The target is a C3H1-type domain-containing protein from Paramecium, and the sequence used here may represent only one domain of it. The site combines a leucine-rich helix near the C-terminus, the loop leading into it, and a glutamate-rich helix from much earlier in the chain. The binder is a three-helix miniprotein of 78 residues. All structures are computed, so every effect on binding is a prediction and not a measurement.

Target sequence: MAGGLERVYGTEEDKVNCSFYIKIGACRYENKCQRIHSIPPISQTILFKHMYQNSPMEVAIASGNAVSQAGIEEALEKFENFYEDVFLKLAEFGEIEDLIVCENIGDHLVGNVYVKYTSELFAESCFNALQNLSYENRPLQMEYSPVLDFSSAKCKQYIDGTCQRGGACNYLHLKKISTKFKKSLFNQMYEEHPEYREKKEKEVNIEKSPKKHKKKEKKSKKKKSSSSRESSRRNSIERQKMINDWNETGIQNVSQAQKMMYGNNMPAPVYTPKVSMRTSPELLQLQLQLAALKEQLAAIKMS

Starting binder: SLAERRARYIDQSLDIIEEMLNNDKMVESDFQAIFGGFRELRRHKKAMSPDALEKYERLKKRYFAARVRYDEEMAALQ

Here is the predicted structure of the unmutated complex.
Amino acid sequence: MAGGLERVYGTEEDKVNCSFYIKIGACRYENKCQRIHSIPPISQTILFKHMYQNSPMEVAIASGNAVSQAGIEEALEKFENFYEDVFLKLAEFGEIEDLIVCENIGDHLVGNVYVKYTSELFAESCFNALQNLSYENRPLQMEYSPVLDFSSAKCKQYIDGTCQRGGACNYLHLKKISTKFKKSLFNQMYEEHPEYREKKEKEVNIEKSPKKHKKKEKKSKKKKSSSSRESSRRNSIERQKMINDWNETGIQNVSQAQKMMYGNNMPAPVYTPKVSMRTSPELLQLQLQLAALKEQLAAIKMS
Amino acid sequence: SLAERRARYIDQSLDIIEEMLNNDKMVESDFQAIFGGFRELRRHKKAMSPDALEKYERLKKRYFAARVRYDEEMAALQ
């Protein structure tokens, strides 16, 4: 009866819901918006506000500034390390359907992380477990999100490279991640949590099983299945360890500890041309040894 | 054999990177050299022993922590 909500006559009809808040989970007007921003009391989706900390290189990329190929690759590696760490930690609370991170630099979107679980019960487990915890010594700012369909939240023009609004766009500009890397994380989740796979394996595909490479996958599955039964019990213990690790980062004197730690964090550094500095003779020798090893390997690989 | 030469390359590169990361006075060119080493090592990730892979991942975490501190120090000098 309470779930019908027609019992709350006139509430939805008397006011207009903010389409950006419903579709994107955030609105650039925030609390100044004249439309309704209803935070759901429960959802499959949790929004972590400003959880990802961009490097100066990542800000430049998001702003459309020129960045060297090596800089782009380093930014990707930094992001992949973050994504993997967060994905695996969040997977301890339930089966993840998707995890996305905003590349936008507008205040309402910057650093936002969305996780959608396959059920509201998983999301509730995560939400309750992470209350008042920190990630990398920054307090988590999380809320349930009305966003259940990320395909509608994404900026299509950004995917095509034609978005005129740049990093200030109100639709999601997602941090790019290779399909192979993301798939490997999902496979790892199902290996560590075989109880999730029962449903997923029925949905996904028997058709992919006939490949000859399935021989290698079967060997891996057998090994991991044996580990998975023991891993299920160990994963409960590891989940508690992960929760404890989050606690360790910010419990004692959080505001004073944060002040000391964040004194070295500049929220929006302005990147200027680097000052040319000479390396030490010892470090220079090591640079040369690395280069020599790379050349020796390239000579034998035969491209 | 090619596998033995690749394994030596991996181990030697990781040792050199570790020695560089132990130095607390790195400058931009040192960071660029280390990351260049990681780029090449990544191409051989499937060939790493479990011990080499553990060291690779551990050193990569140390690299990014050091890189963040360096970038913050350089920004403060401006």

At the outset, the binder's first helix lies along the target's leucine-rich helix, while its second and third helices present arginine, lysine and aromatic side chains to target Glu73, Glu74, Glu77 and Glu80. Each trial applies one or more swaps to the current lead, the best design so far, and is compared with it. Swaps always refer to binder residues.

The first trial, Glu28→Phe/Glu40→Ser/Arg42→Tyr/Tyr63→Phe, is predicted to weaken binding. In the current lead, binder Arg42 forms salt bridges with target Glu77 and Glu80, and binder Tyr63 hydrogen-bonds to target Glu74. Removing that charge and that hydroxyl plausibly costs these interactions, but the variant cannot be placed reliably and no swap is isolated.

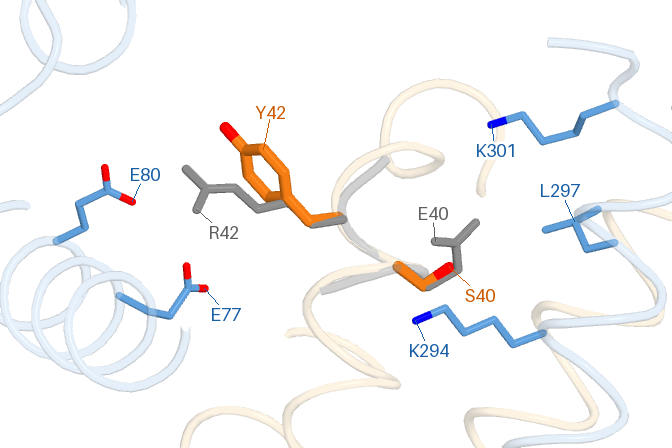
Arg42→Tyr and Glu40→Ser overlaid on the earlier pose, with old side chains gray, new ones orange, and target residues, including Glu77, Glu80 and Lys294, blue. Dashes in these pictures mark polar contacts in a single prediction; the text counts only contacts that most of the models share.

Ala33→Val, in the second helix, leaves predicted affinity about the same. Either side chain rests against target Gln287. Binder Ile16 gains contact with target Leu293, while binder Ile17 loses target Leu290 and binder Ser29 loses its hydrogen bond to Gln287. The added bulk seems only to rearrange the fit, and alanine stays.

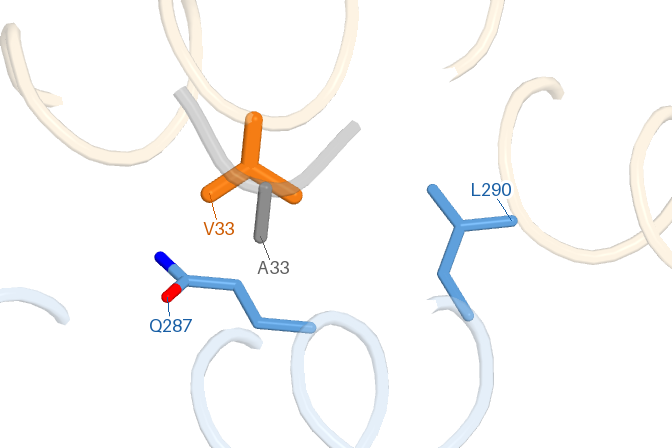
Ala33→Val beside target Gln287 and Leu290.

With Arg5→Met/Lys25→Ile/Phe35→Leu/Glu40→Asn, predicted affinity falls sharply. Binder Phe35, in the second helix, originally spreads its ring across target Glu73, Glu74 and Glu77, while binder Arg5 and Glu40 touch target Ile300 and Lys294, respectively. Leucine may cover the glutamate side chains less well than a flat ring, but with no dependable pose for the variant, the cause remains open.

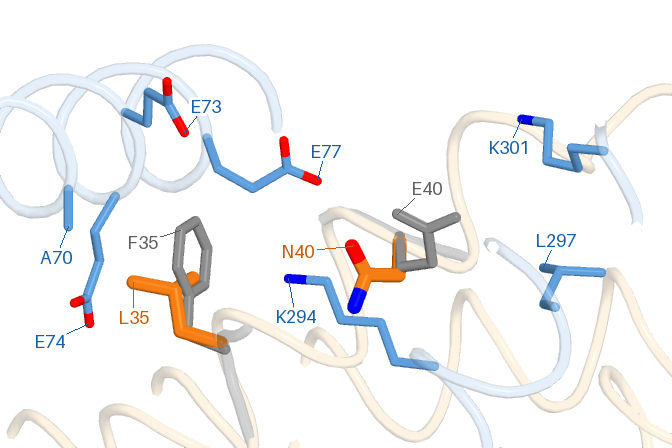
Phe35→Leu and Glu40→Asn overlaid on the earlier pose, near target Glu73, Glu74, Glu77 and Lys294.

Gln78→Met makes no appreciable difference to predicted binding. In the current lead this C-terminal residue has no lasting contact with the target, and methionine finds none either. The swap is not kept.

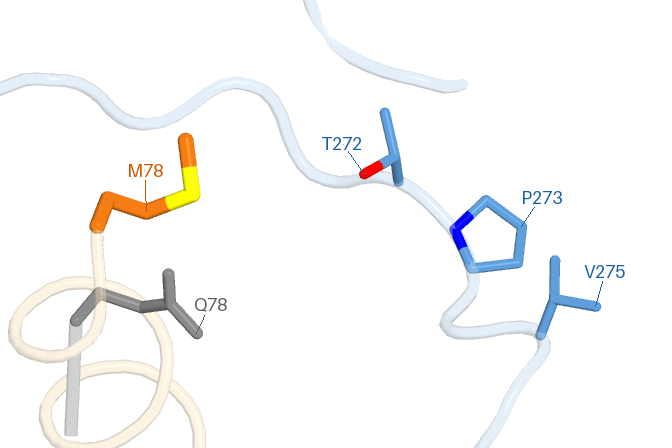
Gln78→Met with target Thr272, Pro273 and Val275.

Ile17→Gln is strongly disfavored by the calculation. The isoleucine, in the first helix, sits against target Leu290, whereas the glutamine variant has no well-defined placement. A polar amide probably suits this hydrophobic surface poorly, since it would shed water without gaining a hydrogen-bonding partner.

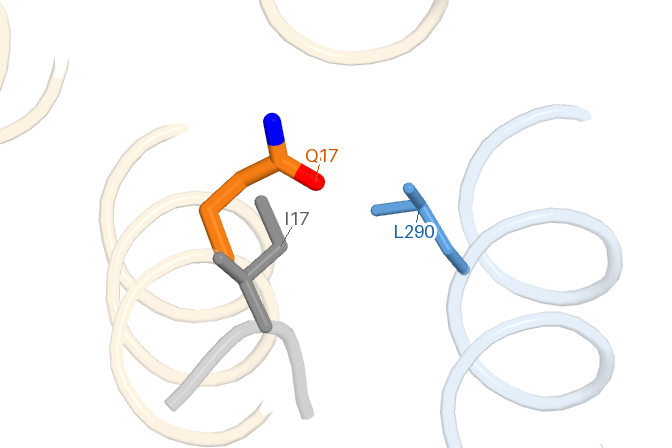
Ile17→Gln beside target Leu290.

The variant Tyr9→Gln/Ile17→Leu/Arg43→Ala/Phe64→Glu is predicted to bind far more weakly. Before the swaps, binder Tyr9 covers target Leu293 and Leu297, and binder Phe64 lies against target Glu74, Glu77, Lys78 and Asn81. Glutamine would bring a polar group to the leucines, and glutamate a negative charge to an acidic surface. Both are plausible liabilities, although no trustworthy pose emerges and the other swaps may contribute.

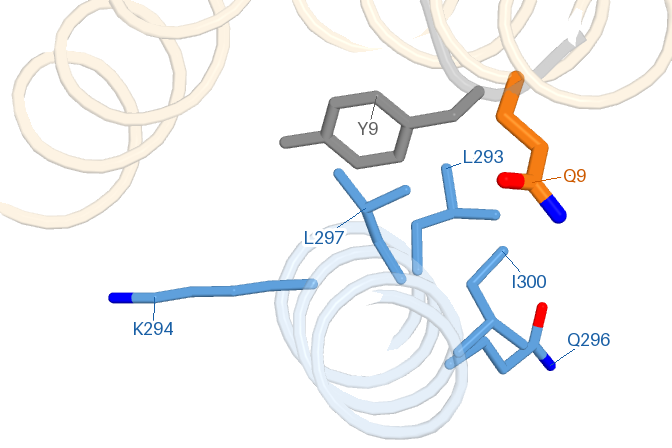
Tyr9→Gln overlaid on the earlier pose, near target Leu293, Leu297 and Ile300.

Ile17→Val is roughly neutral in the calculation. Valine preserves the contact with target Leu290, although elsewhere binder Lys60 loses its salt bridge to target Glu77. Set beside the glutamine result, this suggests that hydrophobic character matters more here than one extra carbon. The starting design remains the current lead.

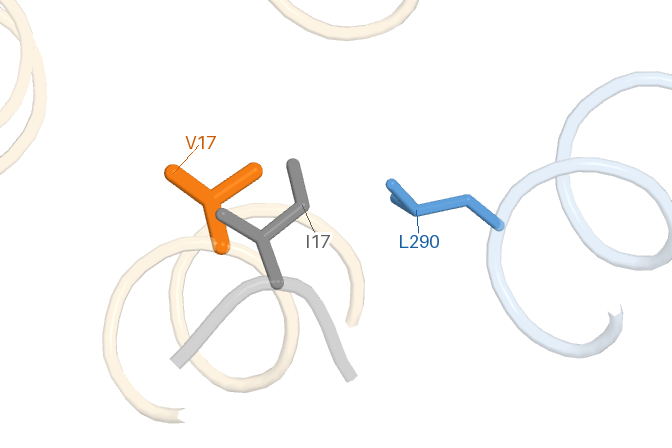
Ile17→Val beside target Leu290.

Tyr9→Ile is predicted to strengthen binding. Like tyrosine, isoleucine contacts target Leu293 and Leu297, but its surroundings adjust. Binder Arg6 replaces Arg5 against target Ile300, binder Ile10 reaches target Leu297, and binder Glu40 hydrogen-bonds to the backbone of target Ala298, while binder Ile16 loses target Leu290. A compact aliphatic side chain may let the helices nest more comfortably than a long phenolic one. This variant becomes the current lead.

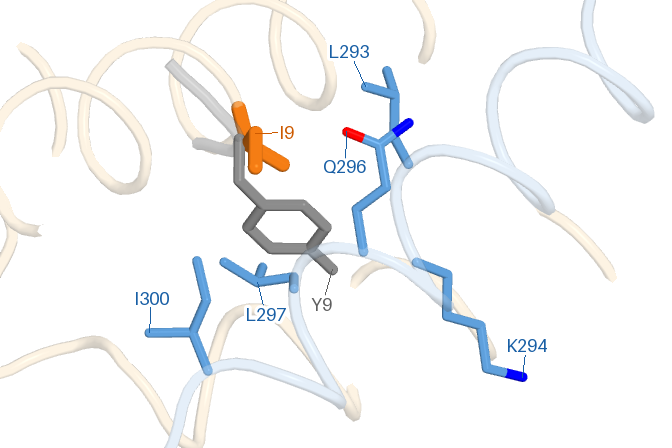
Tyr9→Ile among target Leu293, Gln296, Leu297 and Ile300.

With Asp15→Gly/Arg39→Met/Glu40→Asn/Lys46→Arg, predicted affinity rises sharply. The pose shifts, and binder position 39, in the second helix, exchanges a salt bridge with target Glu73 for packing against target Leu76, Glu77 and Glu80. Flexible, nonpolar methionine may suit the patch formed by that leucine and the carbon stems of the glutamates. Binder Asn40 keeps contact with target Lys294 but gives up Leu297 and Ala298, and binder positions 15 and 46 make no lasting contact before or after.

Elsewhere, binder Phe35 trades target Glu74 for Leu76, binder Glu28 reaches target Val275, and binder Ile16 regains target Leu290, while binder Arg42 loses its salt bridge to target Glu77. The methionine is an appealing explanation, but the gain can be assigned only to the group. All four swaps join Ile9 in the current lead.

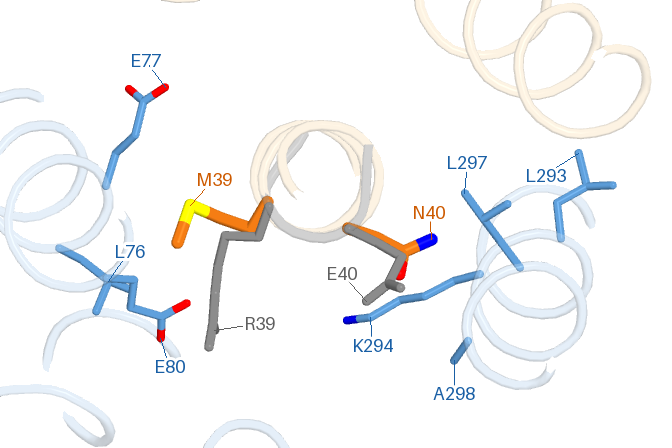
Arg39→Met and Glu40→Asn near target Leu76, Glu77, Glu80 and Lys294, with the old binder superposed on the new pose.

Met74→Leu, late in the third helix, lowers predicted affinity. Methionine touches target Tyr271, whereas leucine makes no sustained contact. Binder Glu28 also loses its hydrogen bond to Tyr271 and its packing with target Pro273 and Val275. The longer, unbranched side chain may help hold this target loop against the binder.

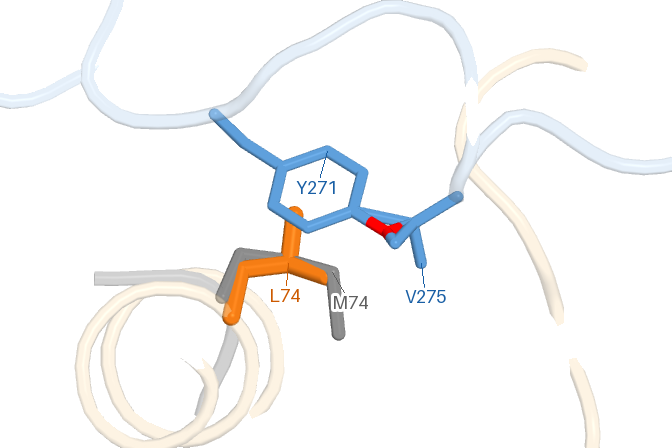
Met74→Leu with target Tyr271 and Val275.

The calculation disfavors Arg6→His. Arginine, early in the first helix, lies against target Ile300 and hydrogen-bonds to the backbone of target Lys301. The variant adopts a different pose, with histidine beside target Met277, Leu283 and Leu286. Arginine's reach may therefore help set the binder's position along the target helix.

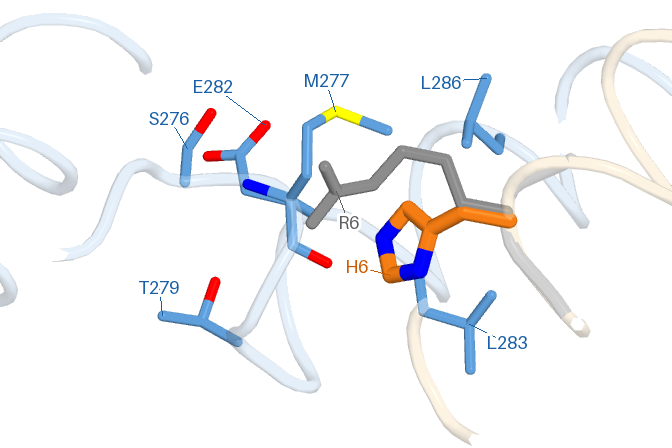
Arg6→His near target Met277, Leu283 and Leu286, with the old binder superposed on the new pose.

Ile10→Phe/Met39→Phe/Arg43→Phe/Phe64→Tyr is predicted to weaken binding greatly. Binder Phe10 only grazes target Leu297, and binder Phe39 leaves the patch around target Leu76 for Met261. Binder Phe43 still touches target Ser184 but lacks arginine's hydrogen bond to it. Binder Tyr64 adds a hydrogen bond to target Glu77, yet binder Arg6 and Arg42 both lose polar contacts. Rigid rings may fit poorly where aliphatic or flexible side chains sat, though their separate effects are unknown.

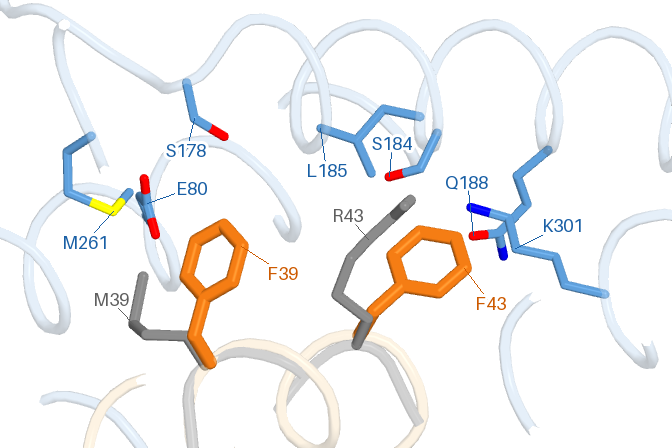
Met39→Phe and Arg43→Phe near target Glu80, Ser184, Met261 and Lys301, with the old binder superposed on the new pose.

Gln78→Met, now applied to the current lead, makes predicted affinity fall steeply. In this design the terminal glutamine rests on target Tyr271. Methionine loses that contact, the pose shifts, and binder Glu28 parts from target Tyr271, Pro273 and Val275. The same swap was neutral when the terminus had no partner, so tolerance at a position appears to depend on the surrounding interface.

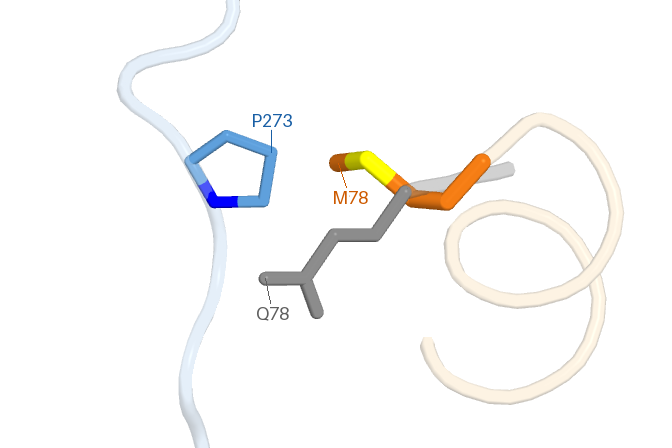
Gln78→Met near target Pro273, with the old binder superposed on the new pose.

Ile10→Thr/Glu19→Arg/Ser29→Asp/Phe64→Arg gives a design predicted to bind much more weakly. Binder Thr10 scarcely reaches target Leu297, and binder Asp29 lacks serine's hydrogen bond to target Gln287, while binder position 19 stays on target Leu286. Binder Arg64 finds no stable partner where phenylalanine lay against target Glu73 and Glu74. Whichever swap matters most, a positive charge introduced near glutamates does not guarantee a salt bridge.

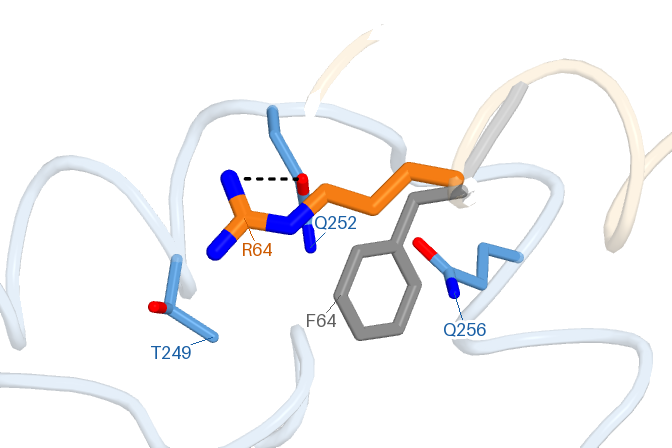
Phe64→Arg with target Thr249, Gln252 and Gln256, the old binder superposed on the new pose.

Val27→Leu, in the loop after the first helix, leaves predicted binding essentially unchanged. Leucine keeps target Met277 and loses Thr279, against which binder Asp30 now packs. Binder Arg43 also gains contact with target Glu84, and binder Arg67 a hydrogen bond to target Tyr271. These exchanges bring no net benefit, and valine stays.

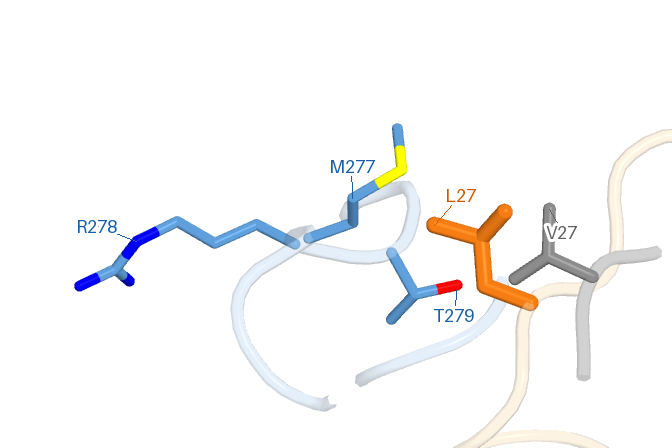
Val27→Leu beside target Met277, Arg278 and Thr279.

Arg5→Gln/Val27→Ile/Asn40→Ser/Asp71→Tyr is heavily disfavored by the calculation. Binder Asp71, in the third helix, hydrogen-bonds to the backbone of target Gln69 and Ala70 and to target Tyr271, linking distant parts of the target chain. Tyrosine instead lies against target Ser55, Pro56 and Met57 in a shifted pose, and binder Phe35 loses target Leu76. A small carboxylate suits the exposed backbone amides at the start of a helix, so its removal is a likely contributor, though it is not tested alone.

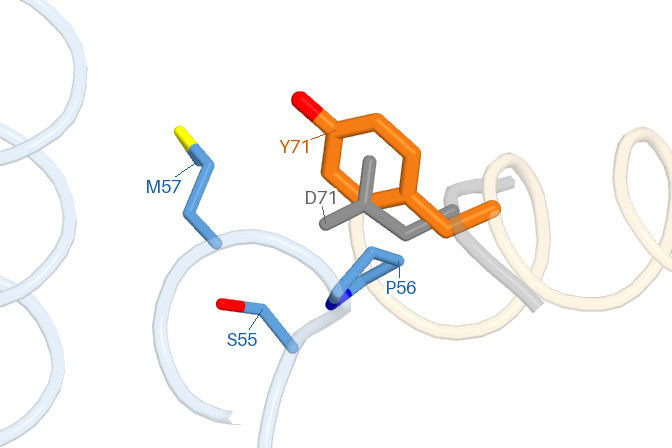
Asp71→Tyr near target Ser55, Pro56 and Met57, with the old binder superposed on the new pose.

With Met20→Val/Phe64→Gln/Arg67→Gln/Met74→His, predicted affinity drops a long way. In the current lead, binder Met20 spans target Leu283 and Leu286. Binder Phe64 covers target Glu73 and Glu74, binder Arg67 forms a salt bridge with Glu73, and binder Met74 meets target Tyr271. The swaps probably disturb several regions at once, but the variant's placement is too uncertain to show which contacts fail.

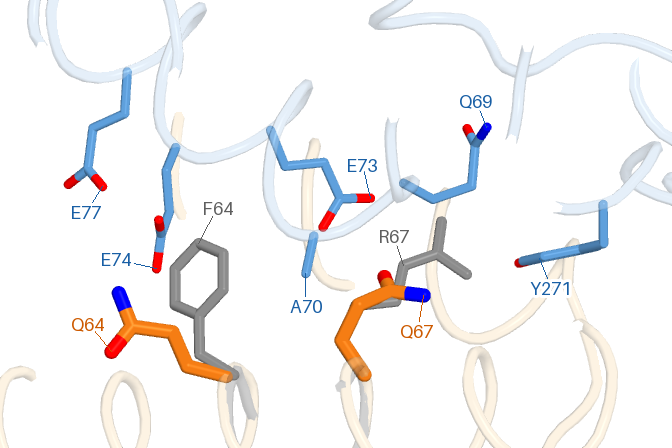
Phe64→Gln and Arg67→Gln overlaid on the earlier pose, near target Gln69, Ala70, Glu73 and Glu74.

The best design overall carries Tyr9→Ile/Asp15→Gly/Arg39→Met/Glu40→Asn/Lys46→Arg. It is predicted to bind far more tightly than the starting binder, and its interface is modeled with confidence.

Final binder: SLAERRARIIDQSLGIIEEMLNNDKMVESDFQAIFGGFMNLRRHKRAMSPDALEKYERLKKRYFAARVRYDEEMAALQ

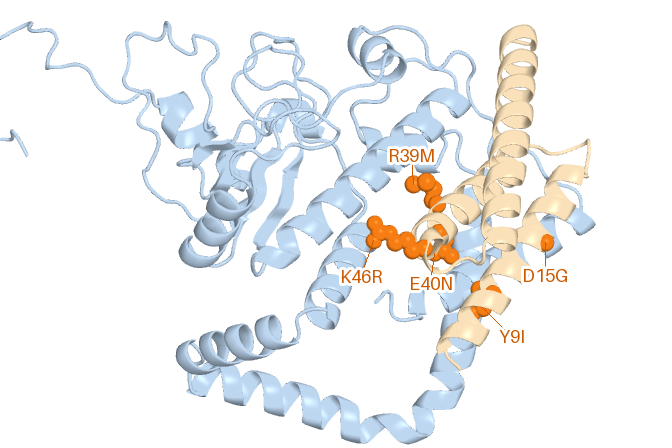
The whole final complex, with the target pale blue, the binder pale orange, and side chains that differ from the start as orange spheres.

Against this target, the predictions favor an aliphatic face on the binder's first helix, where Ile9, Ile10, Ile16, Ile17 and Met20 follow the target leucines from Leu283 to Leu297. Isoleucine is preferred to tyrosine at position 9, and position 17 tolerates valine but not glutamine. Hydrogen bonds flank this strip, from binder Arg6 to the backbone of target Lys301 and from binder Ser29 and Asp30 to target Gln287.

At the target's acidic helix, the favored design mixes packing with charge. Binder Phe35, Met39 and Phe64 supply nonpolar surface, binder Arg42, Lys60 and Arg67 supply salt bridges, and binder Asp71 engages the backbone, although support for these roles comes from modeled contacts and grouped swaps. Single swaps argue more directly for keeping binder Met74 and Gln78 against target Tyr271, where they appear to support the loop contacts of binder Glu28. The predictions discourage polar side chains in the aliphatic strip, shorter replacements for binder Arg6 or Met74, and sets of swaps that put bulky rings in place of hydrogen-bonding side chains.